The starting design is a 69-residue helical minibinder, and its target is a ParB/Sulfiredoxin domain-containing protein from Unionidae.

Target sequence: MMGNAESTYHNTNRPIHQSRRGSGRIIGETEMRPSQLRFTQDSISNRFQDGHTLDETFRQFLYKEISMGQYEQVPNLVAMQYQGSWFVVRGNRRLYLMKKLEGAGAITTVKVLMKTFDQEVFNRQFTTRNMGLSIRVRGDTNIEQKLNQIVANWRSRHGGGADGQSNDWCILL

Starting binder: DLEDVLEDSIFDKNPIPVARGFKEYAKKTKNENLIELMKELLKILAKKGYSIEELKEVIEAIKKEFAKQ

Co-folded model of the target and the binder:
């Protein structure tokens, strides 16, 4: 578990006691829209630890070269609540990717490990200068254009995203 | 240990939280051999896939962090 820097999964969004026991305790796991989450970081690297770039990973997900289930097995975002908003203290690069996938319609929610607020951890991680509303990508000044073009190409060839258009399963509800 | 304390910061590859955490760790453990602690950190980061340029960014952030009061 701890050998993968992106790894921590827990199985439920059940409320955990809001206890005085300690800071940084796991409250639970929930699904949230990426748009409901804020960054803590002012910038992120354009590469993952395995060398893949953000745009390459983004494209692979859209073209289903990697599956949602496989992607979901990697430990998820860790967030703390600050001033009424959930800020991601671990996984800012993953959050960036997930926000772009949400915007493309490829995903609706992501799993988030919620922790009690820990002032020391939060102060260490909190480098954003815009209250976590956006983040700068280091090493690729054209990342936004690349992602937009990938989405445009994907939509012209595949007819849409995960909201029920041409996906692998049909919600018969 | 140092890797466990910095796990979240190392994951995001932002040198500023790493430098902050390094200073905090050195202070809490009263570690006076900062050169050896720095070498340990750099080995950890290299194993986590930091490039030479990224390692240099961390070193610079540490210098700046220790220059603060």
């Amino acid at each position: 578990m701890m050998g993968n820097a992106e790894s921590t999964y827990h199985n439920t969004n059940r409320p955990i006691h809001q206890s005085r026991r300690g800071s940084g305790r796991i409250i639970g796991e929930t699904e949230m829209r990426p748009s409901q989450l804020r960054f803590t970081q002012d910038s992120i690297s354009n590469r993952f630890q395995d060398g893949h770039t953000l745009d390459e990973t983004f494209r692979q997900f859209l073209y289903k070269e990697i599956s949602m289930g496989q992607y979901e097995q990697v430990p998820n975002l860790v967030a703390m609540q600050y001033q009424g908003s959930w800020f991601v203290v671990r996984g800012n690069r993953r959050l960036y990717l997930m926000k772009k996938l949400e915007g493309a319609g490829a995903i609706t929610t992501v799993k988030v490990l919620m922790k009690t607020f820990d002032q020391e951890v939060f102060n260490r991680q909190f480098t954003t200068r815009n209250m976590g509303l956006s983040i700068r990508v280091r090493g690729d000044t054209n990342i936004e254009q690349k992602l937009n073009q990938i989405v445009a190409n994907w939509r012209s060839r595949h007819g849409g995203g995960a909201d029920g258009q041409s996906n692998d399963w049909c919600i018969l509800l | 240990d140092l890797e466990d304390v910095l796990e979240d910061s190392i994951f995001d590859k932002n040198p500023i939280p790493v430098a902050r955490g390094f200073k905090e760790y050195a202070k809490k453990t009263k570690n006076e051999n900062l050169i050896e602690l720095m070498k340990e950190l750099l080995k950890i980061l290299a194993k986590k896939g930091y490039s030479i340029e990224e390692l240099k960014e961390v070193i610079e952030a540490i210098k700046k962090e220790f220059a603060k009061q």

The binder meets the target through its first two helices and the loop between them. On helix 1, Glu7 and Asp8 form salt bridges with target Arg90. The loop lies against target Gln41 and Gly91 to Arg93, while helix 2 follows the target from Glu120 to Thr127. Every structure described here, and every gain, loss or tie, is a computational estimate rather than a measurement.

## Round 1: Asn14Ser and Glu24Ala

What happens when Asn14Ser in the loop and Glu24Ala in helix 2 shorten two binder side chains?

Result: The design ranks worse than the start, which remains the current lead. Asn14 hydrogen-bonds to target Gln41, Asp42 and Thr127, and Glu24 pairs with target Arg124. Shorter side chains may not reach these partners, but the variant cannot be placed reliably, and neither change is isolated.

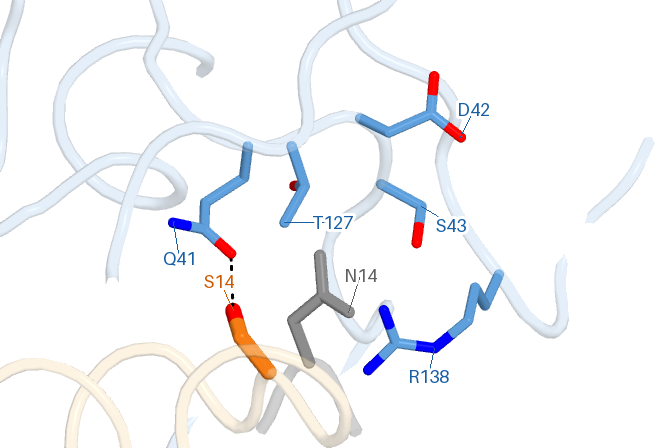
Asn14Ser, with the old side chain gray, the new one orange, and target residues including Gln41, Asp42 and Thr127 blue. In every panel, a dashed line is a polar contact in that particular model; some don't hold up in repeat predictions, and the text doesn't count them.

## Round 2: Asp8Phe and Asn14His

How do two rings fare, with Asp8Phe in helix 1 and Asn14His in the loop?

Result: The pair ranks better and becomes the current lead. Phe8 gives up the salt bridge to target Arg90 but rests against that residue and target Arg21, Val78, Val89 and Val121. His14 still touches target Gln41, though it hydrogen-bonds only to Asp42. Covering the nonpolar valines plausibly helps, but either change could be responsible.

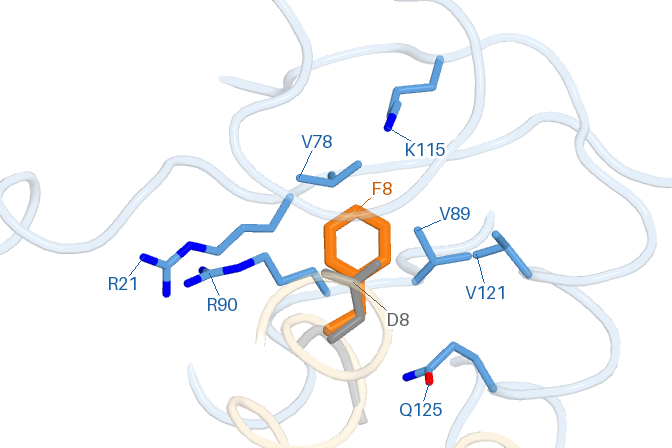
Asp8Phe among target Arg21, Val78, Val89, Arg90 and Val121.

## Round 3: Glu7Asp and Glu24Ser

What comes of trimming a glutamate on each interface helix, with Glu7Asp and Glu24Ser?

Result: The design ranks about the same, so the current lead stays. Asp7 preserves the salt bridge to target Arg90. Ser24 loses the one to target Arg124, but replaces a like-charge encounter with target Glu120 by a hydrogen bond. These effects may cancel.

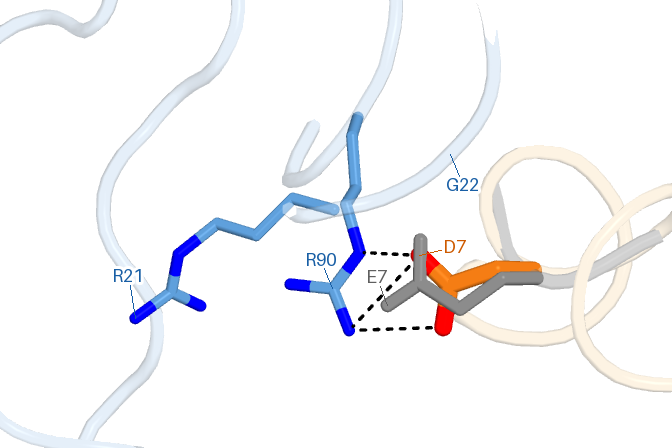
Glu7Asp beside target Arg21, Gly22 and Arg90.

## Round 4: Glu3Tyr

Does Glu3Tyr, early in helix 1, make a difference?

Result: The calculation has no clear preference, and the change is dropped. Neither side chain makes lasting contact with the target, which probably explains the tie.

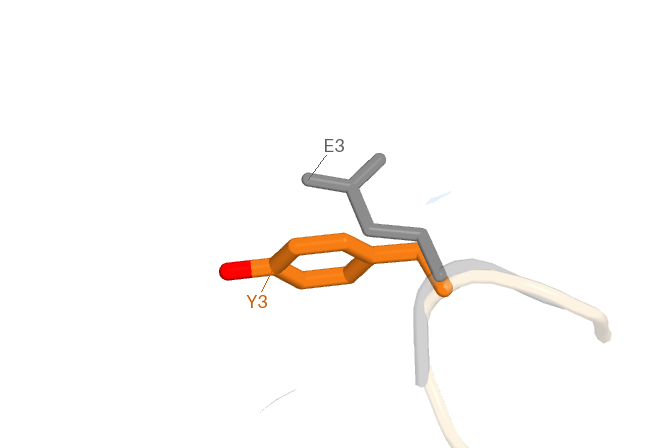
Glu3Tyr, with the old binder laid onto the new pose and no target residue near enough to draw.

## Round 5: Glu24Gln

What if Glu24Gln removes a charge from helix 2 while keeping the side chain's length?

Result: By the model, this variant is less likely to bind, so Glu24 stays. Glutamine touches and hydrogen-bonds to target Arg124 in place of the salt bridge. Elsewhere, binder Glu7 and Phe11 lose packing against target Arg90 and Val74, respectively. Since uncharged serine is tolerated in round 3, the lost charge is not a full explanation.

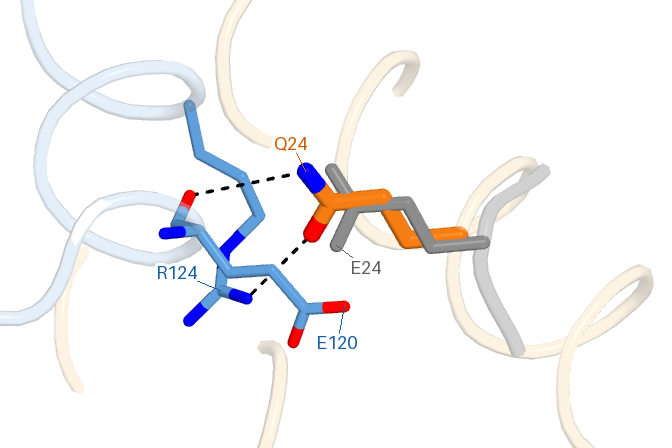
Glu24Gln near target Glu120 and Arg124.

## Round 6: Glu7Asp

How does Glu7Asp in helix 1 behave alone?

Result: It ranks roughly level with the current lead and is not kept. The shorter acid no longer rests against target Arg90, but retains that salt bridge and adds one to target Arg21. Either acid seems to suit this positive patch.

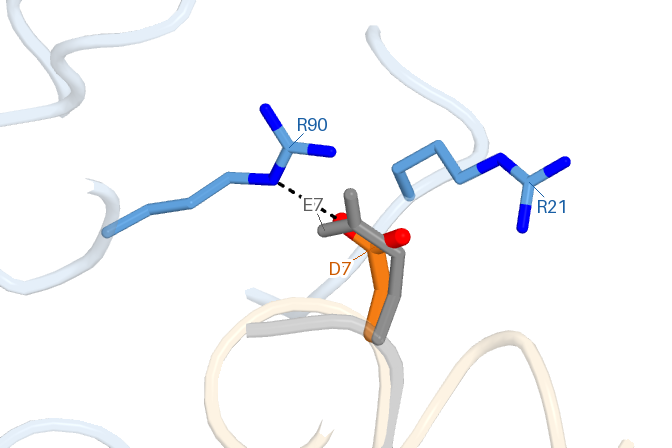
Glu7Asp with target Arg21 and Arg90.

## Round 7: Phe11Glu

What follows when Phe11Glu puts an acid in place of a ring in the loop?

Result: The calculation favors the change, which joins the current lead. Phe11 lies against target Val74, Arg90 and Gly91. Glu11 stays against target Arg90 and forms salt bridges with both it and Arg94, suggesting that this site rewards complementary charge over nonpolar bulk.

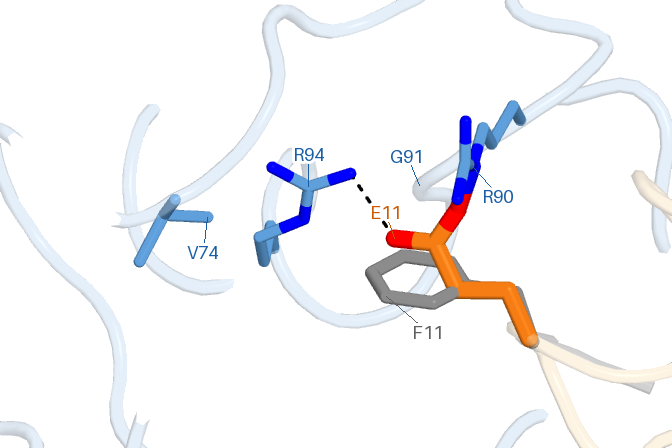
Phe11Glu among target Val74, Arg90, Gly91 and Arg94.

## Round 8: Glu7Pro

What does Glu7Pro do in helix 1?

Result: The design ranks far worse and is set aside. The salt bridge to target Arg90 disappears, proline finds no stable partner, and binder Phe8 loses touch with target Val78. Proline lacks a backbone hydrogen-bond donor, so it may also distort the helix.

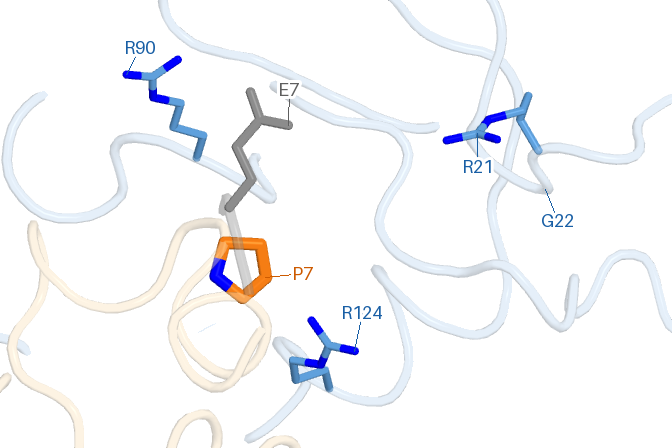
Glu7Pro with target Arg21, Arg90 and Arg124.

## Round 9: Pro17Asn

How does the design respond to Pro17Asn in helix 2?

Result: It is far less likely to bind, by the model, so Pro17 stays. The proline ring sits against target Arg124, Gln125 and Thr127. Flexible, polar asparagine may lose that fit, although the variant yields no dependable binding geometry to check.

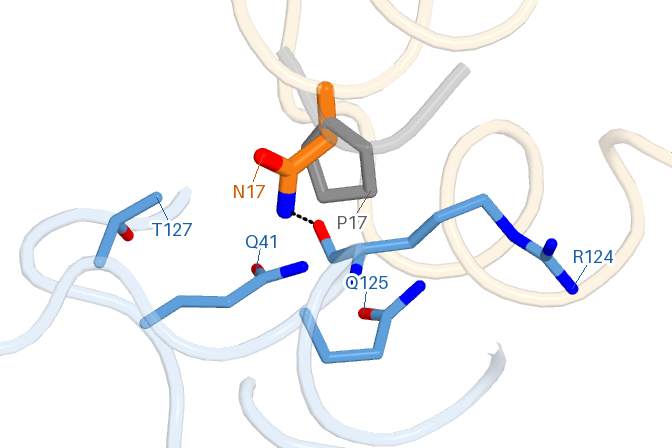
Pro17Asn beside target Arg124, Gln125 and Thr127.

## Round 10: Lys13Glu and Arg20Phe

What if Lys13Glu in the loop is combined with Arg20Phe in helix 2?

Result: The calculation strongly disfavors the pair, and both are dropped. In the current lead, Lys13 touches target Gln49, while Arg20 hydrogen-bonds to the backbone of target Asn123, Arg124 and Phe126. A phenyl ring cannot make those bonds, but the variant's placement is uncertain and either change could contribute.

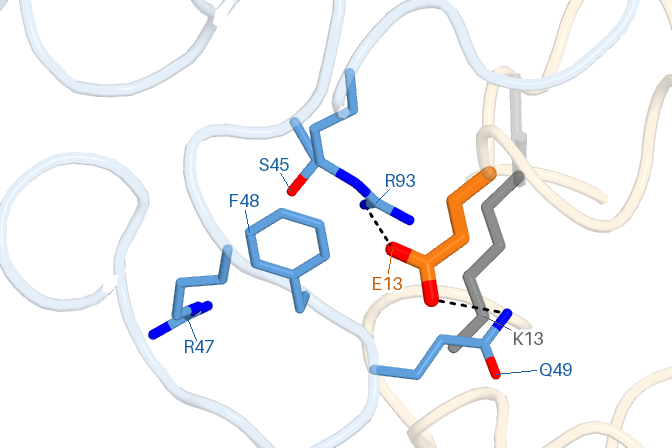
Lys13Glu near target Ser45, Gln49 and Arg93.

## Round 11: Val5Phe

What is the effect of enlarging a nonpolar side chain in helix 1 with Val5Phe?

Result: This design is more likely to bind, by the model, and becomes the current lead. Packing against target Arg124 replaces a backbone hydrogen bond to it. Meanwhile, binder Pro17 loses contact with that arginine, and binder Lys13 nears the like-charged target Arg93. The broad ring's contact may outweigh these costs.

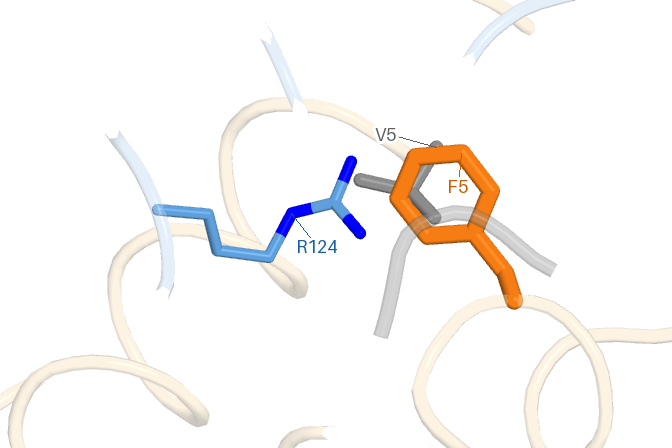
Val5Phe beside target Arg124.

## Round 12: Glu11Arg

What happens when Glu11Arg reverses a charge in the loop?

Result: The variant ranks far worse, and Glu11 stays. A backbone hydrogen bond to target Arg93 survives, but the salt bridges to target Arg90 and Arg94 vanish, and the new positive charge sits near Arg90. Together with round 7, this points to a preference for negative charge here.

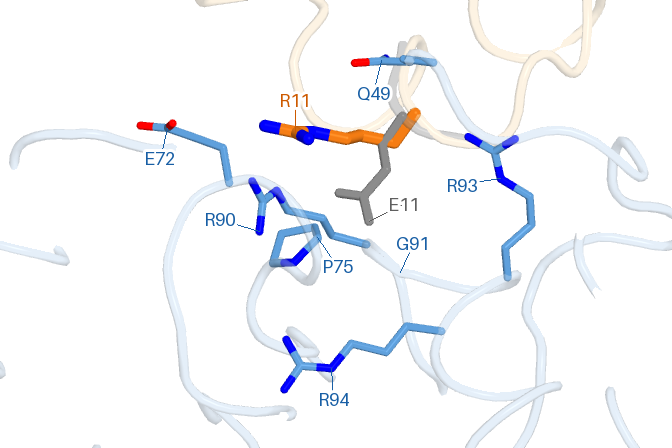
Glu11Arg among target Arg90, Arg93 and Arg94.

## Round 13: Pro17Glu and Arg20Ala

How do Pro17Glu and Arg20Ala fare together in helix 2?

Result: They are heavily disfavored by the calculation and are not kept. Pro17 rests on target Gln125 and Thr127, and alanine cannot reproduce the hydrogen bonds from binder Arg20 to the target backbone. Either loss could matter, and no trustworthy arrangement of the complex emerges.

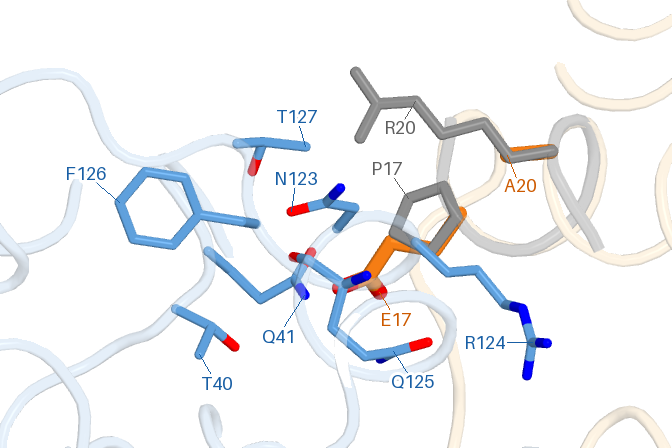
Pro17Glu and Arg20Ala, with the variant laid onto the earlier design's pose, near target Asn123 to Thr127.

## Round 14: Lys48Ile

Does Lys48Ile, in helix 3, shift the ranking?

Result: The ranking is essentially unchanged, and the current lead stands. Both side chains only graze target Gln49, so there is probably little to gain or lose.

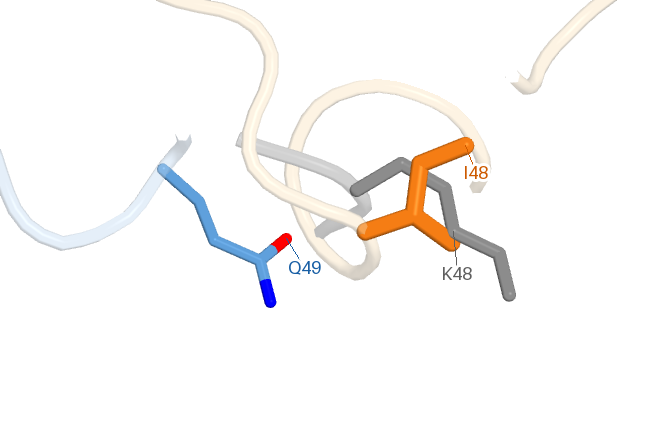
Lys48Ile near target Gln49.

## Round 15: Phe8Gln and Glu24Trp

What comes of pairing Phe8Gln in helix 1 with Glu24Trp in helix 2?

Result: The design ranks far worse and is discarded. Polar glutamine probably suits target Val78, Val89 and Val121 less well than phenylalanine does, and tryptophan cannot form a salt bridge with target Arg124. The model settles on no clear pose, and the two effects cannot be separated.

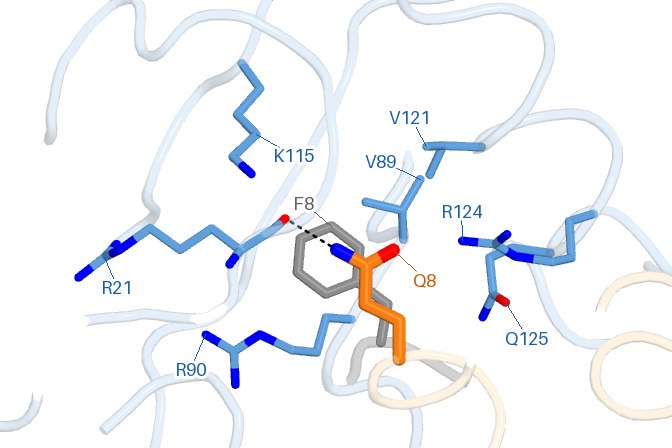
Phe8Gln among target Val89, Arg90 and Val121.

## The final design and what the target wants

The best design comes from round 11. It carries Val5Phe, Asp8Phe, Phe11Glu and Asn14His, ranks far better than the start, and has a confidently predicted interface.

Final binder: DLEDFLEFSIEDKHPIPVARGFKEYAKKTKNENLIELMKELLKILAKKGYSIEELKEVIEAIKKEFAKQ

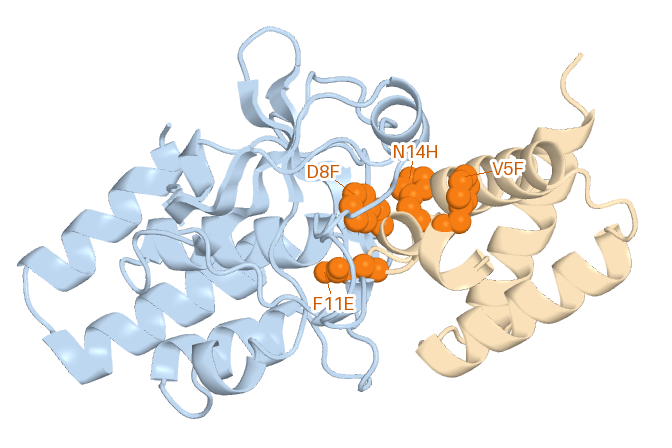
The final complex, with the target pale blue, the binder pale orange, and side chains that differ from the start as orange spheres.

The predictions favor acids facing the target's arginines: glutamate at binder position 11 for target Arg90 and Arg94, and either acid at position 7 for Arg90. They also favor phenylalanine at position 5, against target Arg124. Phenylalanine at 8, over the target's valines, and histidine at 14, by target Asp42, are supported as a pair.

On binder helix 2, the predictions favor keeping Pro17 for its packing and Arg20 for its bonds to the target backbone, though Arg20 is never changed alone. Glutamate at 24 is preferred to glutamine, while serine appears tolerable. The changes tried at peripheral positions 3 and 48 make little difference.

By the calculation, the clearest things to avoid are proline at 7, positive charge at 11 and asparagine at 17.